Designing a minibinder against a Vibrio LysR substrate-binding domain

The target is a LysR substrate-binding domain-containing protein from Vibrio, and the sequence used may be just one domain of it.

Target sequence: VDFMLLPHDISQPPTQNKDLVWQTILKDEMVCLMGESNPLTKAPLSIEGYLCARHIGIHDKDLSQPYFEQNLTQQHSKRNMAMRVADFGSAAVMCHHSDYLFTCSKLWAGVAHQAKSLVQRSLPFDYGQVAYSLVWNKASLNDPALRWLQQQLLDACKEFEGCNK

The site combines a largely hydrophobic face of a helix near the target's C terminus with its N-terminal strand and neighbouring helices, strands and loops. The binder is a 65-residue miniprotein with three helices.

Starting binder: SFIEKAFKFLFELIRNNPDFYYIVYILLSLLYRLAKKKNNKEFAEVVKEVLEEVQEKIEKEKFSS

Predicted complex (target, then binder):
């Protein structure tokens, strides 16, 4: 049985696979990271500053990025995706030593050691929320232990959101 | 037992999500906090073991990258 955690735009399902079921357990937002020496840190991040900057992307990962780019382009214009790296940690390291921007999960940015000491800014446009959903095989729908664990995860996330907001 | 099955499902979560270890770590940390708050010591210990596994994988990625 596959038991997975998938990020997705809250307005879209986490998967198109009809053999899988899902439940959203955690909500997040996208934020922008930059190095302390980045000139953009001197003021709130504007849409003009965001679009003019050079941006870091992740190779073939992050299910939310296609909808992000479409949404940004529809509201404003394409950003300059000047660099792609293998993972979120590498992106944070590149931010630390450059003028590049990295747009990512607020939850990740708050806990990742690689993001320590990076400056975090809200997105300068209305994107909406990211969801994290548990995804599992339909064939396991009636497993009482899975349903119990799923409820524990949901309860834990609800308590966090109440406390962290 | 529910706890043994929960252990297996939590390990599946780690195994199936190598690109999101940090988010899995957050989720498990929240679960651990809840288990301790509810005084479910057996479940809390299971979650703690899975957390240690995720921490080890995060350390491996740091040295492998």
């Amino acid at each position: 049985v596959d038991f997975m955690l998938l990020p997705h735009d809250i307005s879209q399902p986490p998967t198109q696979n009809k053999d899988l079921v899902w439940q959203t357990i955690l909500k997040d937002e996208m934020v922008c990271l930059m190095g302390e020496s980045n000139p953009l840190t001197k003021a709130p991040l504007s849409i003009e500053g965001y679009l003019c900057a050079r941006h870091i992307g992740i190779h073939d990962k992050d299910l939310s990025q296609p909808y992000f780019e479409q949404n940004l382009t529809q509201q404003h214009s394409k950003r300059n995706m000047a660099m792609r790296v293998a993972d979120f940690g590498s992106a944070a390291v590149m931010c630390h030593h450059s003028d590049y921007l990295f747009t990512c999960s607020k939850l990740w940015a708050g806990v990742a050691h690689q993001a320590k000491s990076l400056v975090q800014r809200s997105l300068p446009f209305d994107y909406g929320q990211v969801a994290y959903s548990l995804v599992w095989n339909k064939a396991s729908l009636n497993d009482p232990a899975l349903r119990w664990l799923q409820q524990q995860l949901l309860d834990a996330c609800k308590e966090f959101e109440g406390c962290n907001k | 037992s529910f706890i043994e099955k929960a252990f297996k499902f939590l390990f599946e979560l780690i195994r199936n999500n190598p690109d999101f270890y940090y988010i899995v770590y957050i989720l498990l940390s929240l679960l651990y906090r809840l288990a301790k708050k509810k005084n479910n010591k057996e479940f809390a210990e299971v979650v703690k073991e899975v957390l240690e596994e995720v921490q080890e994988k995060i350390e491996k990625e740091k040295f492998s990258s």

Nothing here is measured in an assay: the structures and all effects on binding are a model's predictions. Each variant carries one or more mutations in the parent, meaning the best binder so far.

1. What happens on changing serine 29 to threonine, at a position in the binder's second helix with no steady target contact? Result: The score is essentially unchanged, and the parent stays. Thr29 also makes no lasting contact, which probably explains the indifference, although binder Tyr22 now reaches target Leu63.

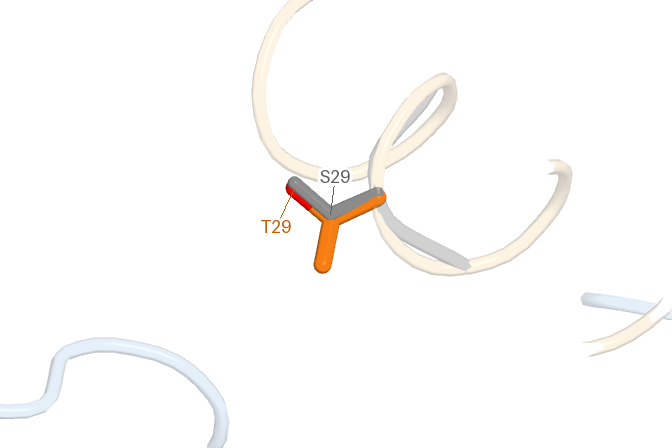
Serine 29 to threonine, with the old side chain in gray overlaid on the new in orange; target residues, otherwise blue, are too distant to be drawn. Throughout, dashed lines are the polar contacts of just the one model drawn; the description keeps to bonds found in a majority of the models.

2. Leu31, in the binder's second helix, rests against target Gln152 and Leu153. How does leucine 31 to phenylalanine fare? Result: The variant is far inferior by the score and is dropped. The model cannot place it reliably on the target, suggesting that the larger, rigid ring fits poorly against this target helix.

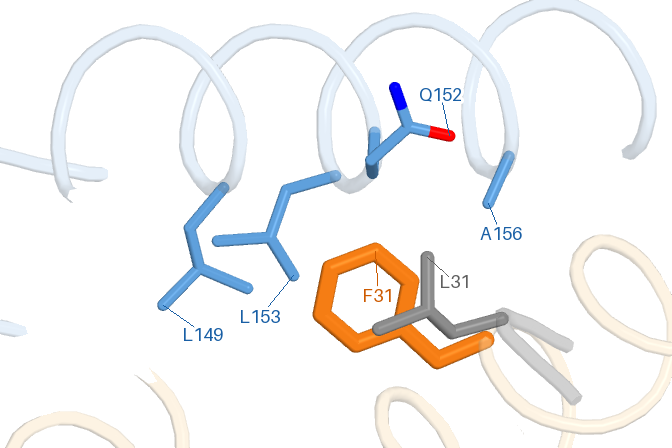
Leucine 31 to phenylalanine, with target Leu149, Gln152, Leu153 and Ala156.

3. In the binder's first helix, Phe9 lies against target Phe3, Ala145, Leu146 and Leu149. What follows from phenylalanine 9 to asparagine? Result: The modelled interface deteriorates, so Phe9 stays. Asn9 keeps only the contact with target Phe3, and new packing by binder Ala6 and Phe7 does not compensate. A small polar amide probably leaves this hydrophobic patch poorly covered.

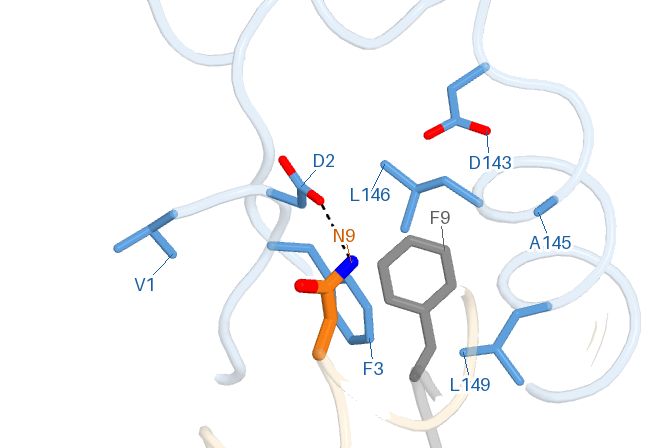
Phenylalanine 9 to asparagine, with target Phe3, Ala145, Leu146 and Leu149.

4. What comes of combining aspartate 19 to proline, isoleucine 23 to lysine, leucine 27 to alanine and lysine 38 to glutamate? Binder loop residue Asp19 touches target Lys61. In the second helix, Ile23 meets target Leu5 and Tyr132, Leu27 meets target Leu5, Ile25 and Leu153, and Lys38 forms a salt bridge with target Asp155. Result: By the score this variant is far inferior, and it is discarded. No dependable pose emerges. A buried charge, lost hydrophobic bulk and a reversed charge are all plausible causes that cannot be separated here.

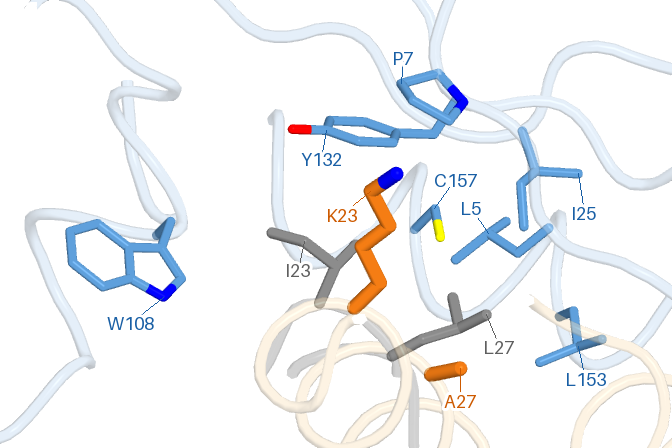
Isoleucine 23 to lysine and leucine 27 to alanine, overlaid on the parent's pose beside target Leu5, Ile25, Tyr132 and Leu153.

5. Binder Leu13, in the first helix, covers target Phe3, Met4 and Leu5, while binder loop residue Asn40 grazes target Trp148. What do leucine 13 to glutamate and asparagine 40 to histidine do? Result: The pair is inferior by the score and is not kept. Glu13 loses target Leu5, His40 has no steady partner, and several binder residues let go of target Leu149. A charge probably suits this nonpolar stretch of strand poorly.

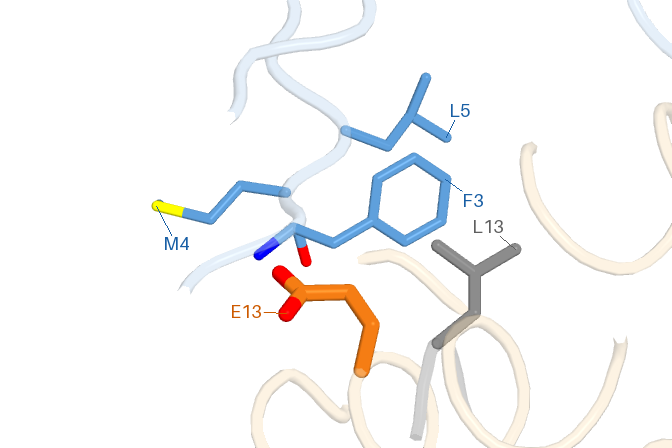
Leucine 13 to glutamate, old binder overlaid on the new pose, with target Phe3, Met4 and Leu5.

6. What if tyrosine 22 to phenylalanine accompanies leucine 31 to phenylalanine? In the parent's second helix, Tyr22 leans on target Trp108, and Leu31 on target Gln152 and Leu153. Result: The modelled interface deteriorates sharply, and the parent stands. The binder's placement is again uncertain. Phe31 does this by itself, so little can be learned about removing the tyrosine hydroxyl.

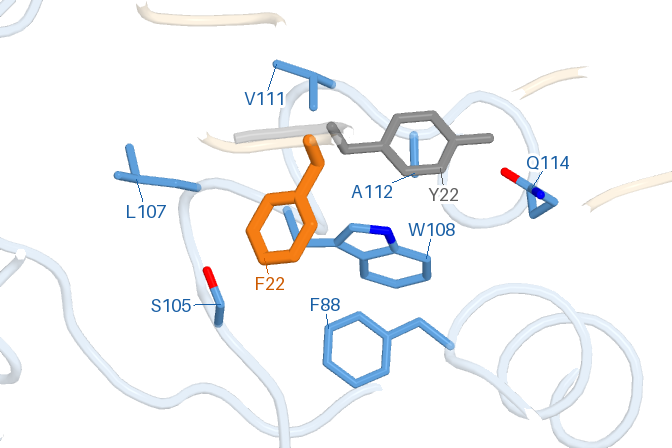
Tyrosine 22 to phenylalanine, with target Phe88, Leu107, Trp108 and Val111.

7. How does the binder respond to isoleucine 3 to methionine, leucine 34 to threonine, phenylalanine 43 to glutamine and lysine 62 to tyrosine? Its Ile3 touches target Trp148, and its Leu34 target Gln152, Asp155 and Ala156. In its third helix, Phe43 covers target Trp148, Leu149 and Gln152, and Lys62 meets target His113. Result: The variant is inferior by the score and is set aside. Met3 and Gln43 touch only target Trp148, Thr34 makes glancing contacts, Tyr62 has no steady partner, and binder Lys38 loses its salt bridge. Thinner packing along the target helix is a likely cause.

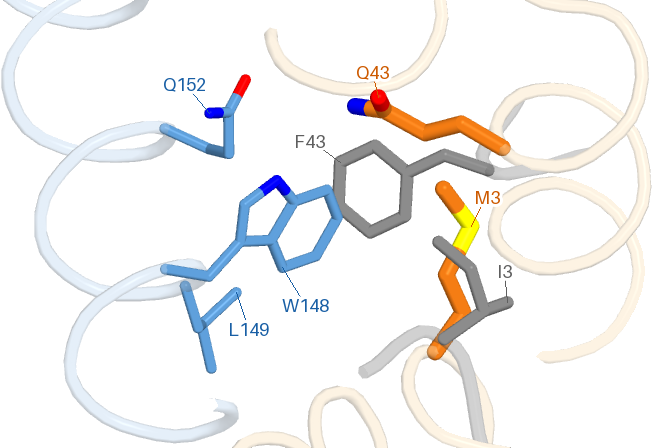
Phenylalanine 43 to glutamine and isoleucine 3 to methionine, with target Trp148, Leu149 and Gln152.

8. Binder loop residue Asn17 touches target Leu5 and hydrogen-bonds to its backbone, while binder Tyr22 rests on target Trp108. What is the effect of asparagine 17 to serine with tyrosine 22 to aspartate? Result: The modelled interface improves, and this variant becomes the parent. Ser17 only brushes target Leu5, but Asp22 sits against target Phe88 and hydrogen-bonds to its backbone. Binder Lys38 also gains a hydrogen bond to target Gln152. A carboxylate is a good partner for a backbone amide, which may explain the gain, though neither mutation is tested alone.

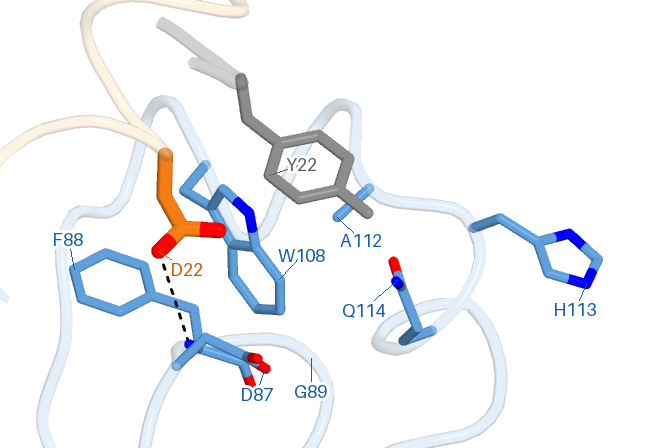
Tyrosine 22 to aspartate, with target Asp87, Phe88, Gly89 and Trp108.

9. What about phenylalanine 2 to tryptophan with lysine 38 to isoleucine? Phe2, in the binder's first helix, covers target Pro144, Ala145 and Trp148, and binder Lys38 bonds to target Gln152 and Asp155. Result: This pair is inferior by the score, leaving the parent in place. Trp2 keeps the same partners, whereas Ile38 merely skims target Gln152. Losing the salt bridge and hydrogen bond seems the likelier cost.

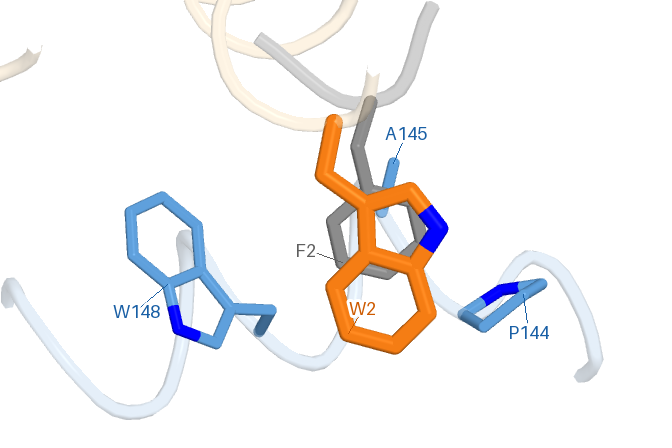
Phenylalanine 2 to tryptophan, with target Pro144, Ala145 and Trp148.

10. In the parent's second helix, Ile23 contacts target Tyr132. What does isoleucine 23 to leucine change? Result: The modelled interface deteriorates, and Ile23 is retained. Leu23 still meets target Tyr132, but binder Phe20 loses that residue and binder Ile3 loses target Trp148. The local contact does not explain the outcome; different branching may nudge the packing elsewhere.

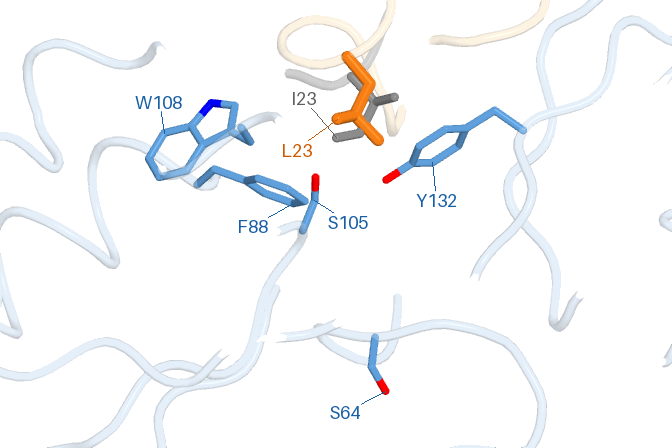
Isoleucine 23 to leucine, with target Ser64, Phe88, Trp108 and Tyr132.

11. Leu10, in the binder's first helix, sits against target Leu149. How does leucine 10 to arginine turn out? Result: It is far inferior by the score and is rejected. The binder shifts, Arg10 only grazes target Phe3, and binder Phe9 loses target Ala145 and Leu146. A long, charged side chain probably cannot settle in this hydrophobic spot.

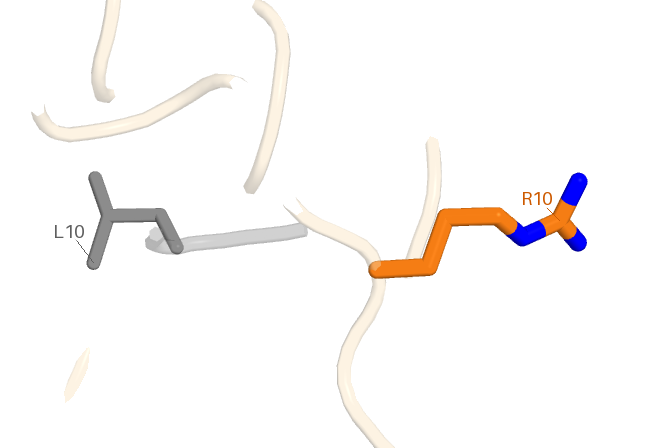
Leucine 10 to arginine, with the old binder overlaid on the new pose.

12. What happens with isoleucine 23 to valine, isoleucine 26 to glycine, lysine 37 to glutamate and phenylalanine 43 to threonine? Binder Ile23 touches target Tyr132, and Ile26 target Leu107, Trp108 and Val111. Binder Lys37 pairs with target Glu159, and Phe43 covers target Trp148, Leu149 and Gln152. Result: The modelled interface deteriorates greatly, and none is kept. Val23 adds target Leu107 and Trp108, but Gly26 and Glu37 lack steady contacts and Thr43 retains only target Trp148. Lost packing, a broken salt bridge and a helix-loosening glycine may all contribute.

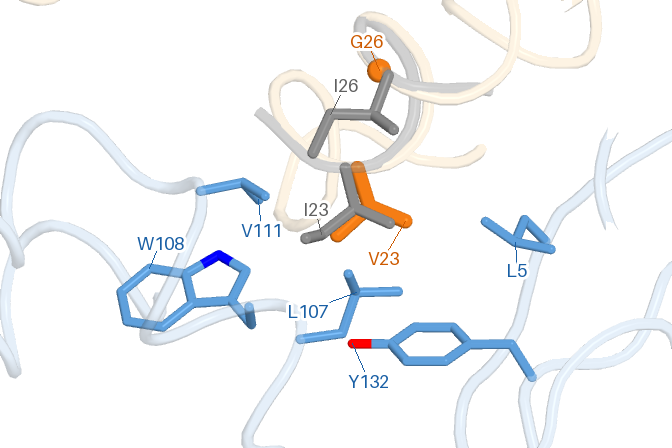
Isoleucine 23 to valine and isoleucine 26 to glycine, old binder overlaid on the new pose, with target Leu107, Trp108, Val111 and Tyr132.

13. Where do leucine 27 to glutamate, leucine 31 to tryptophan, lysine 38 to tyrosine and asparagine 40 to phenylalanine lead? Between them, the two leucines cover target Leu5, Ile25, Gln152 and Leu153. The lysine bonds to target Gln152 and Asp155, and the asparagine brushes target Trp148. Result: Far inferior by the score, the variant is dropped. Its pose is too uncertain to read contacts from, but charge at binder position 27 and bulk at 31 are reasonable suspects.

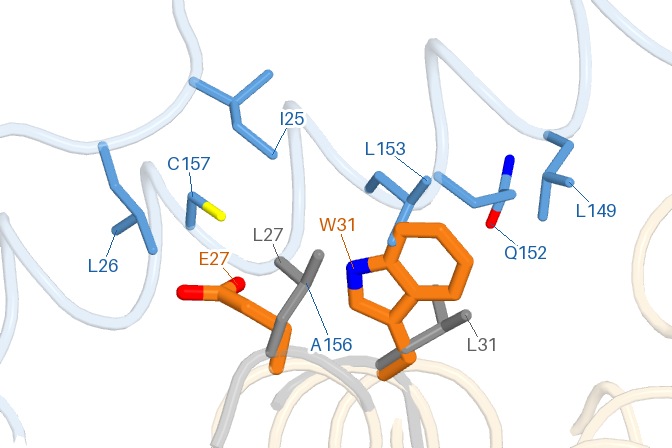
Leucine 27 to glutamate and leucine 31 to tryptophan, overlaid on the parent's pose beside target Ile25, Gln152 and Leu153.

14. How do leucine 10 to threonine, leucine 13 to methionine, phenylalanine 43 to tyrosine and glutamate 61 to aspartate fare together? Binder Leu10 meets target Leu149, Leu13 target Phe3 through Leu5, and Phe43 target Trp148, Leu149 and Gln152; binder Glu61 skims target Ala86. Result: The modelled interface deteriorates severely, so the parent remains. Thr10 hardly reaches target Leu149, Met13 loses target Met4, and Tyr43 holds only target Trp148, while Asp61 stays marginal. Several small packing losses probably add up.

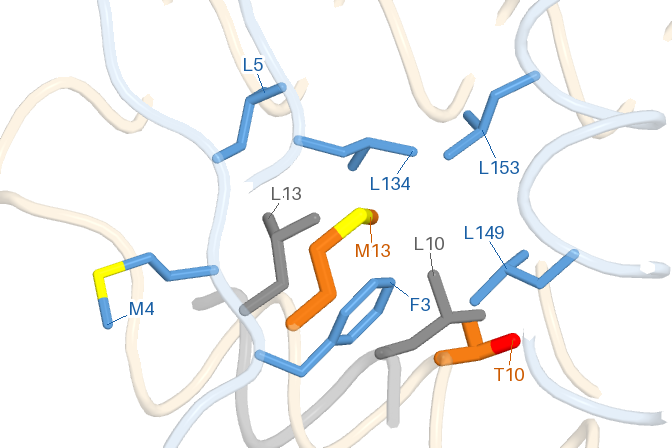
Leucine 13 to methionine and leucine 10 to threonine, with target Phe3, Met4, Leu5 and Leu149.

15. Lys62, in the parent's third helix, lightly touches target Ala86, Asp87 and Ser90. What follows from lysine 62 to arginine? Result: The variant is superior by the score and becomes the parent. Arg62 forms a salt bridge with target Asp87 and a hydrogen bond with target Ser90, and binder Asp19 gains target Leu63. The longer side chain and its branched guanidinium group probably engage both polar partners more readily than lysine can.

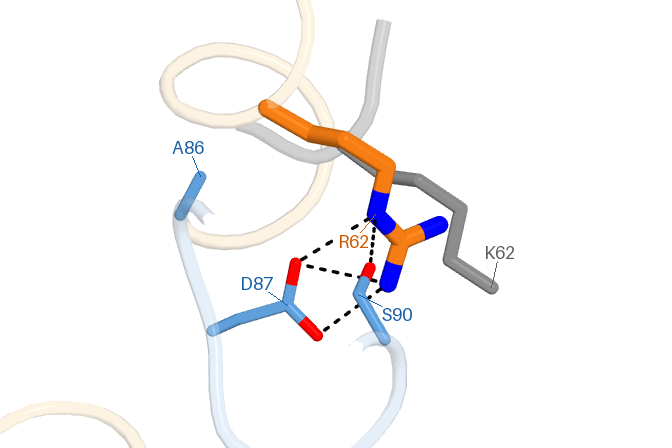
Lysine 62 to arginine, with target Ala86, Asp87 and Ser90.

16. What comes of isoleucine 3 to proline, phenylalanine 9 to tryptophan, glutamate 12 to methionine and isoleucine 26 to alanine? Binder Ile3 currently has no steady contact, and Phe9 touches target Val1, Phe3, Asp143, Ala145, Leu146 and Leu149. Binder Glu12 hydrogen-bonds to the target's N-terminal backbone but lies near the like charge of its Asp2. Binder Ile26 meets target Leu107, Trp108 and Val111. Result: The modelled interface improves, and all four mutations pass into the parent. Pro3 touches target Trp148, Trp9 covers much the same patch as before, Met12 rests on target Asp2, and Ala26 keeps target Leu107 and Trp108. Binder Ile23 and Val24 gain target Leu5. Relieved repulsion and closer seating of the second helix may help, but no single mutation can be credited.

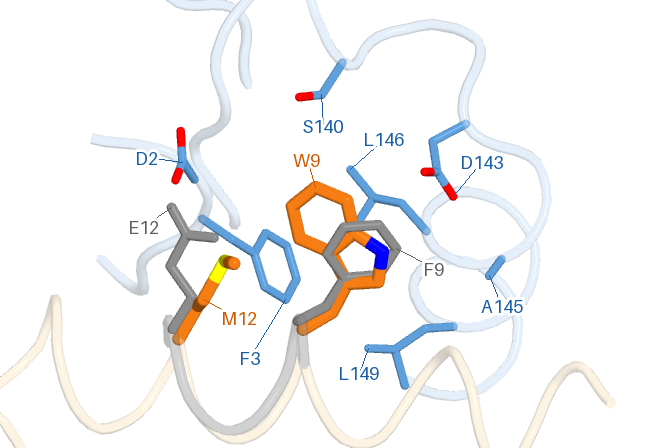
Phenylalanine 9 to tryptophan and glutamate 12 to methionine, with target Asp2, Phe3, Asp143, Ala145 and Leu146.

17. Binder Phe2 lies on target Pro144, Ala145 and Trp148. What does phenylalanine 2 to isoleucine do? Result: The two designs are about level by the score, and the parent is kept. Ile2 reaches the same residues, while nearby contacts are both gained and lost. An aromatic ring appears unnecessary here.

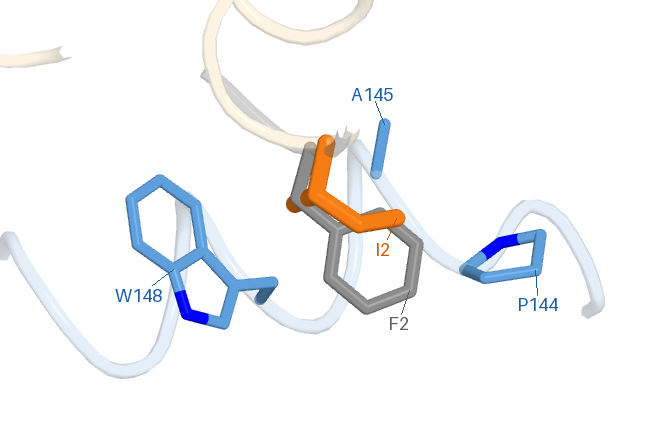
Phenylalanine 2 to isoleucine, with target Pro144, Ala145 and Trp148.

18. What if leucine 31 to phenylalanine is paired with leucine 34 to arginine? Binder Leu31 contacts target Gln152 and Leu153, and Leu34 target Gln152, Asp155 and Ala156. Result: The variant is far inferior by the score and is not adopted. Phe31 adds target Leu149, and Arg34 hydrogen-bonds to target Gln152 and forms salt bridges with target Asp155 and Glu159, while binder Lys37 loses its own bridge. These contacts do not explain so large a drop, but it matches the other variants with a ring at position 31.

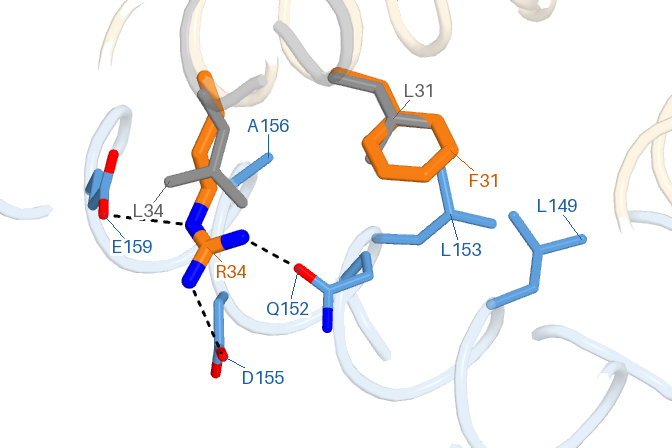
Leucine 34 to arginine and leucine 31 to phenylalanine, with target Gln152, Leu153, Asp155 and Glu159.

19. What is the effect of phenylalanine 2 to methionine, leucine 30 to asparagine, arginine 33 to methionine and lysine 38 to arginine? Binder Phe2 covers target Pro144, Ala145 and Trp148. In the second helix, Leu30 nestles among target Leu107, Ala156, Cys157 and Phe160, Arg33 skims target Gly110 and Val111, and Lys38 pairs with target Asp155. Result: The modelled interface deteriorates steeply, and the parent stands. Met2 and Arg38 preserve the old contacts, but Asn30 makes only faint ones, Met33 has no steady partner, and the binder's loop loses target Leu63 and Ser64. A polar amide in the hydrophobic cluster is the likeliest cause, though it is not isolated.

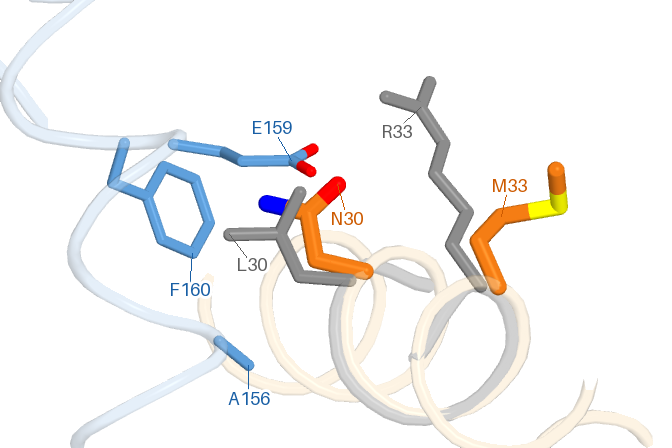
Leucine 30 to asparagine and arginine 33 to methionine, old binder overlaid on the new pose, with target Ala156, Glu159 and Phe160.

The best design overall is variant 16, which adds Pro3, Trp9, Met12 and Ala26 to the inherited Ser17, Asp22 and Arg62. It is far superior to the starting binder by the score, and its interface is predicted with confidence.

Final binder: SFPEKAFKWLFMLIRNSPDFYDIVYALLSLLYRLAKKKNNKEFAEVVKEVLEEVQEKIEKERFSS

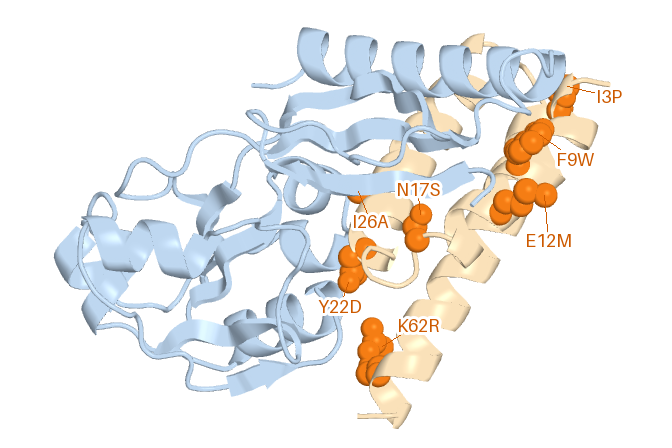
The whole final complex, with the target pale blue, the binder pale orange and side chains that differ from the start as orange spheres.

What does this target want from a binder? The predictions favor a broad hydrophobic face against its N-terminal strand and C-terminal helix. On the binder, that means a large aromatic residue at 9, leucines at 10, 13, 27, 30, 31 and 34, isoleucine at 23 and phenylalanine at 43. Single mutations support positions 9, 10, 23 and 31; the others rest on contacts and combined mutations. There is some latitude at the margins: position 2 accepts isoleucine, 29 accepts threonine, and 26 can be alanine, at least alongside its companion mutations.

Around that face, the predictions favor matched polar groups. The clearest is binder Arg62 against target Asp87 and Ser90. Less directly supported are binder Asp22 at the backbone of target Phe88, binder Lys37 and Lys38 opposite target Glu159 and Asp155, and an uncharged binder residue 12 beside target Asp2. The predictions disfavor charged or small polar side chains within the hydrophobic face, aromatic bulk at binder position 31, and even the modest change of shape from isoleucine to leucine at 23.